# Pairing a designed strand with a bacterial heme-binding protein

The target is a heme-binding protein from bacteria, possibly one domain of a longer chain. The binder is a 73-residue miniprotein. No one has measured any of this: the structures are computed models, and every verdict on binding is a prediction drawn from them.

Target sequence: MLELHSLGLEEAMQAIAAGEAAAARLGLPMAFAVADVSAELIAATRMDGGHPRLLRHSIRKAYTSATMCRNTLWFRRDLEDRLGNLEQWGDPELTTLPGGLVVRSDRGFVGAVGASGGGDKDEEVAHIMVRAMGFEPLIDPRGPAGPES

Starting design: SLPPNAKVKVEAAEGVIAEATLSKDRRRLTIRLRDKAGRRRVVLIARPFDSVEQVAEEALRQANRFIEVLRSR

In silico complex, binder last:
Amino acid sequence: MLELHSLGLEEAMQAIAAGEAAAARLGLPMAFAVADVSAELIAATRMDGGHPRLLRHSIRKAYTSATMCRNTLWFRRDLEDRLGNLEQWGDPELTTLPGGLVVRSDRGFVGAVGASGGGDKDEEVAHIMVRAMGFEPLIDPRGPAGPES
Amino acid sequence: SLPPNAKVKVEAAEGVIAEATLSKDRRRLTIRLRDKAGRRRVVLIARPFDSVEQVAEEALRQANRFIEVLRSR
């Protein structure tokens, strides 16, 4: 019997609340999504004033990070380096837009988050979402991440 | 029991209205929230719902969260 550990609805709503607070501090209406260990959506929200496409983008970012077990920015780099092009994967729900973060615990991979509508701040907001659930965002082993703008 | 595409409307405190629509397979609930000033929020909850009461409870929970968001501004 396989035993999996996963994010749940409580963690998802904690992450979303933190993302909304961060978006409010930025003065930008954003959208957020959280996916479970099986890359299935748990919850997603869109703030007042956010364009409807932001909800879909966040869902795809969370899906991609959970499916590919890496941040969406890393998926983009890996396609450029060795995984071929996005079309070869045959999944229209995959995205290379930054703002999708994988979530890992000391028990392994547990899900992913996605954030959209923050411009170049999407990954920063997603980092806040991951920390709000009690986890540490992963660091790209190929080089330092620089959240400064 | 719940039919596919079930819709539930709840009125919460502060004049907040939540309209919840359950997907055909009953695994996704879309909750559209608005307050009396016309401010909105959309929430998707992706888990099964087995009754109108469960859907209404979730819609009310999300309406109360929306009220808290509006108060913190």

The starting design sat on the target mainly through its fourth strand, residues 40 to 46, which ran alongside the target strand spanning Ile42 to Arg46. Backbone hydrogen bonds joined binder Arg40 to target Asp48, Val42 to Arg46, Leu44 to Ala44 and Ala46 to Ile42. Between these rungs, binder Ile45 rested on target Leu9, and binder Arg41 formed a salt bridge with target Glu20. The binder's first helix added Arg65, which lay against target Met13. Each step below was compared with the template, meaning the best design up to that point.

## 1. I45T

This substitution replaced isoleucine with threonine near the end of the binder's strand 4. Computationally, the binder carrying I45T bound far less favorably than the template, so the starting design was kept. Ile45 had packed against the target's Leu9, one greasy side chain on another. With threonine, the model no longer gave a trustworthy placement. A likely reason is that threonine, smaller and partly polar, is a poor partner for leucine.

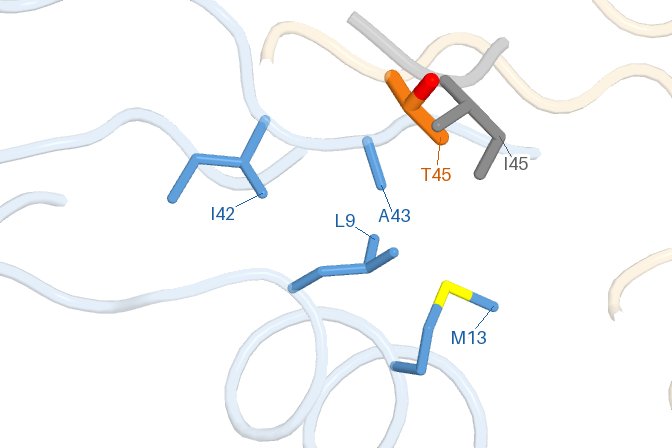
Close-up of I45T, with the old side chain gray, the new one orange, and target residues Leu9, Met13, Ile42 and Ala43 blue. These views use one predicted model apiece and draw its polar contacts as dashes; the text counts only contacts that most of the models share.

## 2. R40T

Here the arginine that opens strand 4 became threonine. Benchmarked against the template, the R40T variant was predicted to rank far higher for binding, and it became the new template. Arg40 had paired with the target's Asp48 through backbone atoms alone. Thr40 kept that pairing, and its own backbone made a further hydrogen bond to Asp48, as did its side chain. The gain probably reflects how well a short, polar side chain suits this aspartate, even though arginine carries the opposite charge.

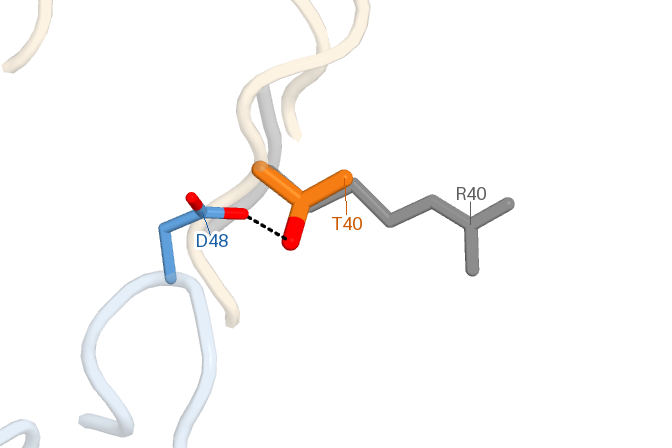
Close-up of R40T beside the target's Asp48.

## 3. R39A/V42P

Two substitutions came together: alanine for Arg39, at the start of strand 4, and proline for Val42, in its middle. R39A/V42P seems, in the modeling, to diminish affinity severely, and the template stayed. Arg39 had lain against target Asp48, while Val42 had both packed on target Arg46 and shared backbone hydrogen bonding with it. Neither replacement settled into a reliable position. Proline is the likelier culprit, since it fits badly in a hydrogen-bonded strand, but the pair was never separated here.

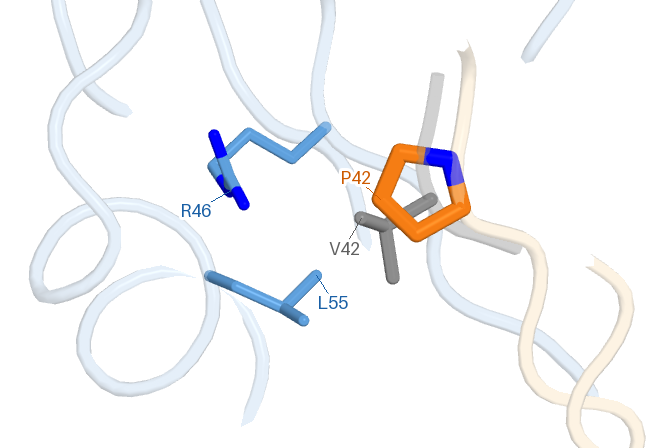
Close-up of V42P, with target residues Arg46 and Leu55.

## 4. R47W

This substitution put tryptophan in place of Arg47, in the loop just after strand 4. Computationally, the binder carrying R47W bound much less favorably than the template, which was therefore retained. Arg47 had only grazed the target's Leu9. Trp47 packed against target Ile42 instead, apparently a fuller contact and a reasonable one for a large aromatic ring. The contacts do not explain the drop.

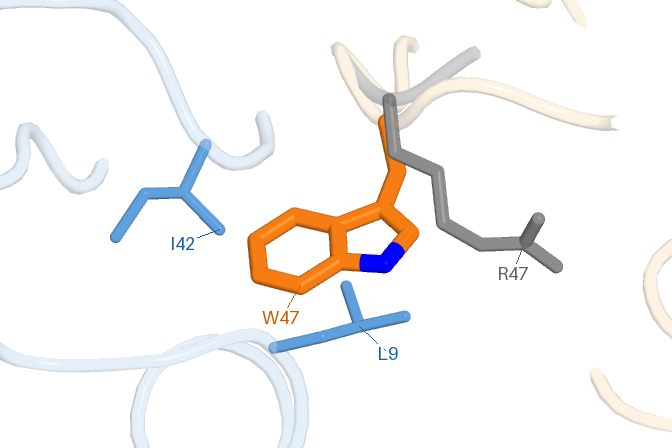
Close-up of R47W, with target residues Leu9 and Ile42.

## 5. R47N/Q62F

The same loop position received asparagine, while Gln62 on the binder's helix 1 became phenylalanine. Benchmarked against the template, the R47N/Q62F variant was predicted to rank far lower for binding, and it was set aside. The two original residues had contributed little, Arg47 brushing target Leu9 and Gln62 brushing target Met13. After the change, neither new side chain could be placed with confidence. Phenylalanine near a methionine is sensible chemistry on paper, so the cause is unclear, and the result cannot be pinned on either substitution.

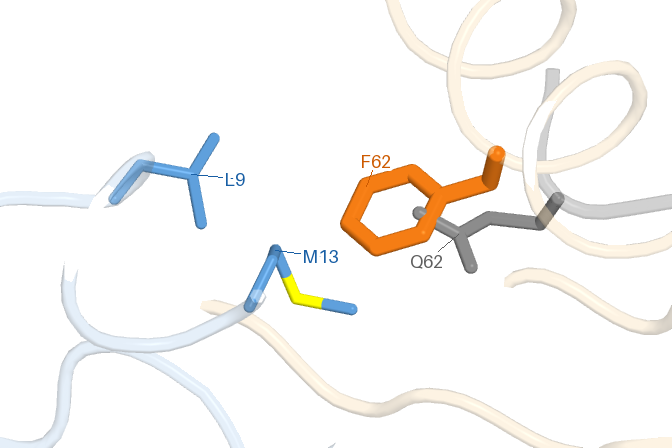
Close-up of Q62F, with target residues Leu9 and Met13.

## 6. L44Y

Tyrosine replaced Leu44, in the center of the paired strand. L44Y seems, by prediction, to diminish affinity strongly, and the template was unchanged. Leu44 had packed on the target's Leu41 while its backbone hydrogen-bonded with that of target Ala44. The model lost its grip on this position once tyrosine was there. The larger ring with its polar hydroxyl may simply not fit where a leucine had been.

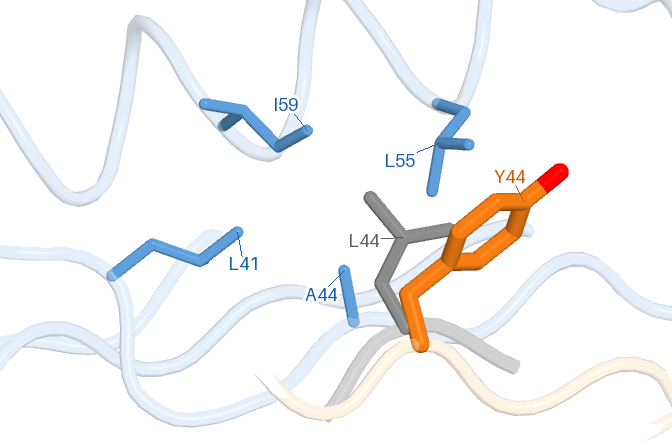
Close-up of L44Y, with target residues Leu41, Ala44, Leu55 and Ile59.

## 7. V43A

This substitution trimmed Val43, also in strand 4, to alanine. Computationally, the binder carrying V43A bound more favorably than the template, and it took over that role. Val43 had packed on the target's Thr45, whereas Ala43 made only light contact with Thr45 and Ala44. Elsewhere, binder Arg41 now lay against Thr45, and binder Val69, on helix 1, reached target Glu20. The smaller side chain may have made room for these neighbors, which would repay the contact given up.

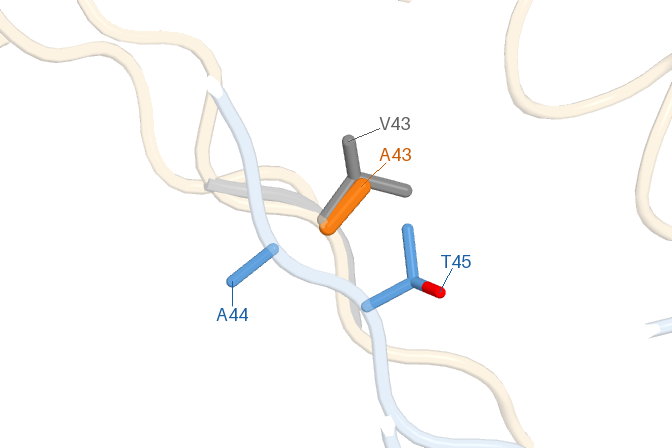
Close-up of V43A, with target residues Ala44 and Thr45.

## 8. R39Y

Tyrosine was tried for Arg39, at the start of strand 4. Benchmarked against the template, the R39Y variant was predicted to rank about equally for binding, so it was not carried forward. Arg39 had packed on the target's Asp48, and Tyr39 did the same. The contact between binder Val69 and target Glu20 disappeared. Tyrosine gives up arginine's charge but can still lie against the aspartate, which may be why so little changed.

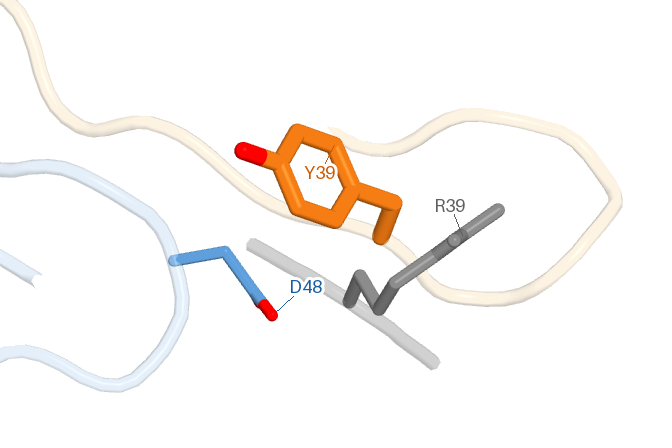
Close-up of R39Y beside the target's Asp48.

## 9. R26G/T40R

Glycine replaced Arg26, in a binder loop, and arginine returned at position 40 in strand 4. R26G/T40R seems, computationally, to diminish affinity greatly, and the template stood. Residue 26 had no steady contact with the target before or after. At position 40, the backbone hydrogen bonds to target Asp48 survived with arginine in place. The result agrees with the earlier preference for threonine there, but glycine's effect on the loop cannot be excluded.

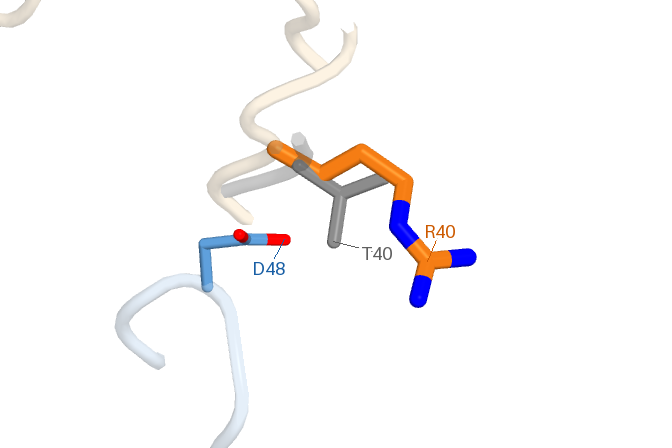
Close-up of T40R beside the target's Asp48.

## 10. R65W

This substitution exchanged Arg65, on the binder's helix 1, for tryptophan. Computationally, the binder carrying R65W bound less favorably than the template, which was kept. Arg65 had packed on the target's Met13. Trp65 covered both Met13 and Ala17, yet the nearby contact between binder Val69 and target Glu20 was lost. Tryptophan's bulk may have disturbed this edge of the helix, so that a broader contact at one position did not pay off overall.

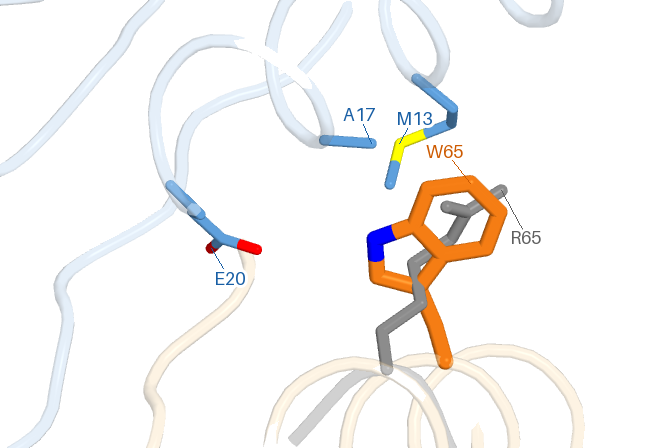
Close-up of R65W, with target residues Met13, Ala17 and Glu20.

## 11. R65H

The same helix position was given histidine. Benchmarked against the template, the R65H variant was predicted to rank about equally for binding, and the template did not change. His65 packed on target Met13 just as Arg65 had. Histidine is much smaller than tryptophan, which may be why it was tolerated here.

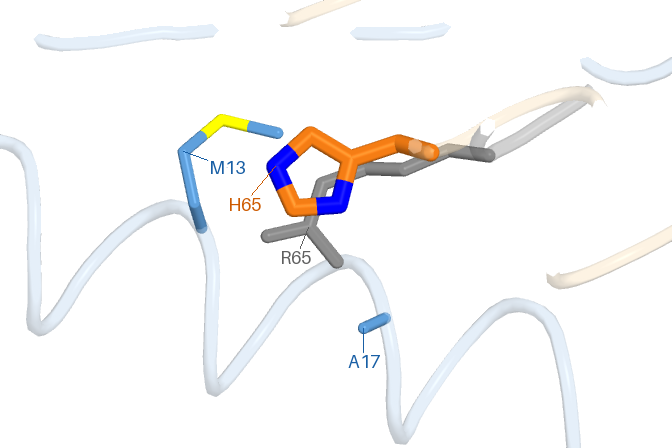
Close-up of R65H, with target residues Met13 and Ala17.

## 12. R39Y/V69I

Tyrosine at position 39 came back, this time together with isoleucine for Val69 on helix 1. R39Y/V69I seems, by prediction, to enhance affinity, and the double variant became the new template. Tyr39 packed on the target's Asp48, as Arg39 had. Ile69 only skimmed target Glu20, where Val69 had packed more firmly. R39Y alone had made no clear difference in this same template, so V69I appears to matter, at least alongside Tyr39. The contacts do not show how.

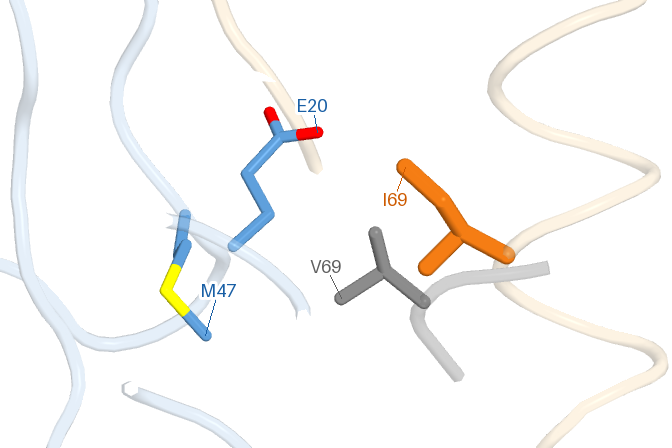
Close-up of V69I, with target residues Glu20 and Met47.

## 13. I45T/A46V

Threonine was placed at position 45 again, now with valine for Ala46, the next residue along strand 4. Computationally, the binder carrying I45T/A46V bound far less favorably than the template, so neither substitution was kept. Ile45 had packed on target Leu9; Thr45 merely touched Ile42 and Ala43. Val46 preserved alanine's packing on target Leu41 and Ile42, along with the backbone pairing to Ile42. Two other contacts vanished, binder Arg28 with Leu41 and binder Tyr39 with Asp48. Losing the greasy contact at Leu9 is the likelier cause, though A46V was not tested alone.

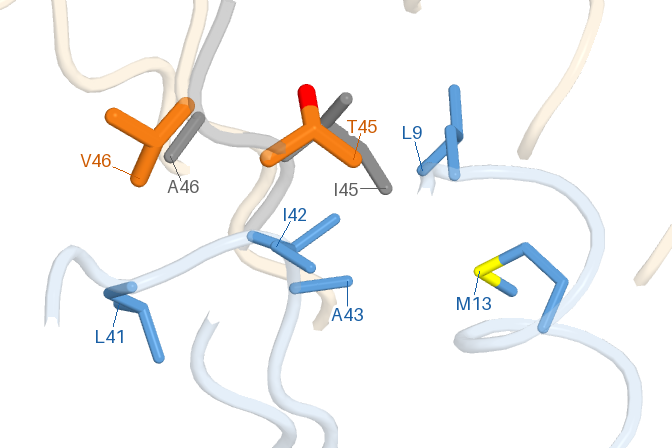
Close-up of I45T/A46V, with target residues Leu9, Met13, Leu41, Ile42 and Ala43.

## 14. R41D

This substitution reversed the charge at position 41, in strand 4, from arginine to aspartate. Benchmarked against the template, the R41D variant was predicted to rank far lower for binding, and it was dropped. Arg41 had formed a salt bridge with the target's Glu20 and packed on Thr45. Asp41 instead set one negative charge near another. Binder Arg65 moved onto Glu20 and Thr45, and Arg47 onto Leu9, but contacts from Arg28, Val42 and Leu44 were lost. Repulsion from Glu20 is the probable reason.

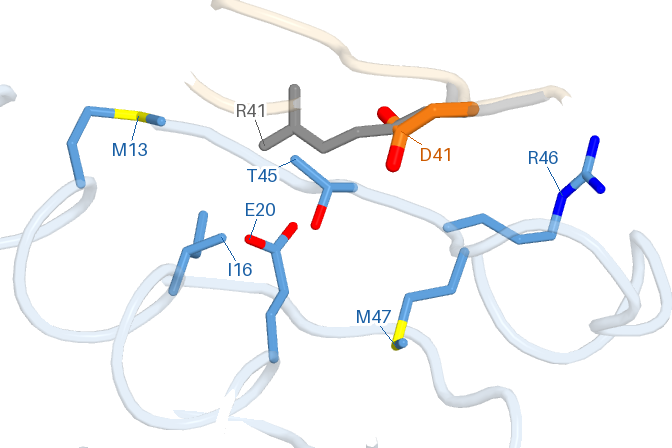
Close-up of R41D, with target residues Met13, Ile16, Glu20, Thr45, Arg46 and Met47.

## 15. R47W

Tryptophan returned to the loop after strand 4, now in the improved template. R47W seems, in the models, to diminish affinity, and the template remained. Arg47 had scarcely met the target's Leu9, while Trp47 packed on it properly. That ought to look like a gain, so once more the contacts leave the loss unexplained.

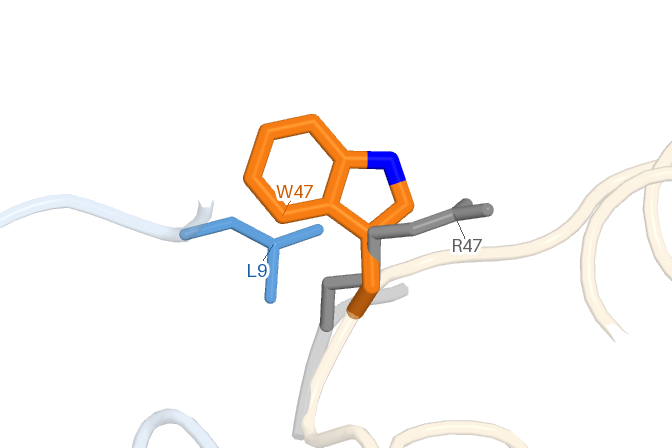
Close-up of R47W beside the target's Leu9.

## 16. V42N

Asparagine replaced Val42, in the middle of strand 4. Computationally, the binder carrying V42N bound far less favorably than the template, which was retained. Val42 had packed on target Arg46 and paired with it through the backbone. Asn42 had no dependable position in the model. Valine favors extended strands more than asparagine does, which may account for the loss.

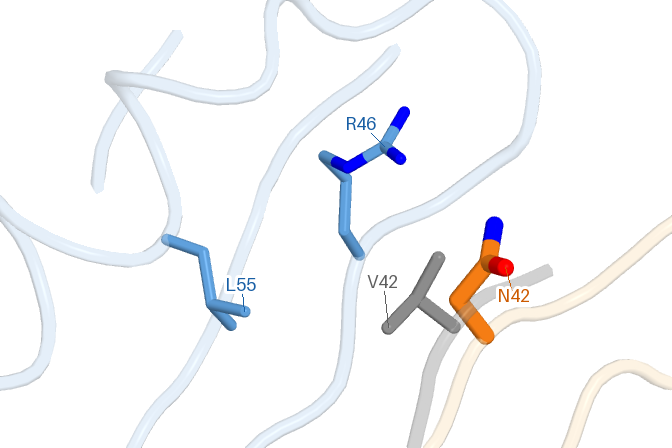
Close-up of V42N, with target residues Arg46 and Leu55.

## 17. A46L

The last substitution enlarged Ala46, at the end of strand 4, to leucine. Benchmarked against the template, the A46L variant was predicted to rank far lower for binding, and it was not adopted. Ala46 had nestled against the target's Leu41 and Ile42 while its backbone paired with Ile42. Leucine left the position poorly defined. Its extra bulk probably does not fit so close to the target strand.

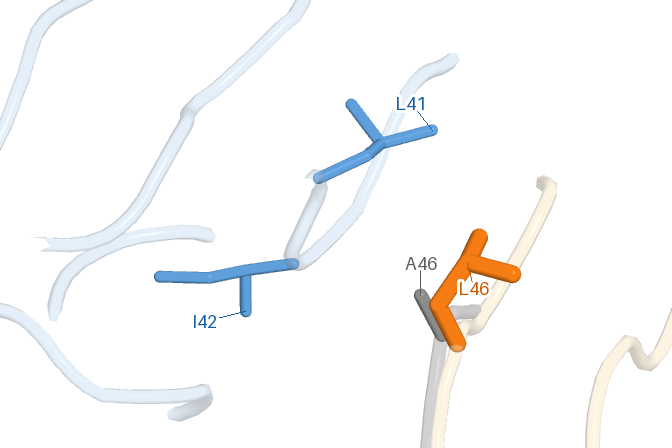
Close-up of A46L, with target residues Leu41 and Ile42.

## The design that came out ahead

The best design overall was the one from step 12, which carries R39Y, R40T, V43A and V69I. It was predicted to bind far better than the starting design, and its modeled interface is confident.

Final design: SLPPNAKVKVEAAEGVIAEATLSKDRRRLTIRLRDKAGYTRVALIARPFDSVEQVAEEALRQANRFIEILRSR

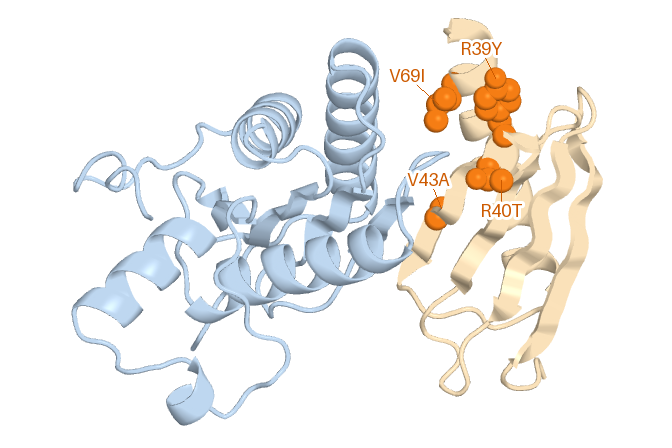
The whole final complex, with the target pale blue, the binder pale orange, and the side chains that differ from the start shown as orange spheres.

## What this target wants from a binder

The predictions favor a strand that pairs closely with target residues Ile42 to Asp48, with side chains chosen position by position. Position 45 needs a greasy residue against Leu9: isoleucine served, and threonine lost both alone and in combination. Position 44 favors leucine over tyrosine. Position 42 favors valine; asparagine failed alone, and proline failed alongside R39A. Small residues suit the places closest to the target strand. Alanine beat valine at 43 and leucine at 46, while valine at 46 was tried only with I45T.

Charge matters most clearly at position 41, where arginine meets Glu20 and aspartate was heavily penalized. It is not a universal guide, because threonine beat arginine beside Asp48 at position 40. At position 39, arginine and tyrosine looked interchangeable on their own.

On the helix, position 65 accepted arginine or histidine but not tryptophan. In the final model, Arg65 also forms a salt bridge with Glu20. Isoleucine at 69 looked helpful alongside Tyr39, for reasons the contacts do not reveal. In the loop, arginine at 47 is best left alone: tryptophan lost twice, and asparagine lost in company with Q62F.

The things to avoid are bulk against the paired strand, negative charge near Glu20, and the assumption that a larger contact means stronger predicted binding.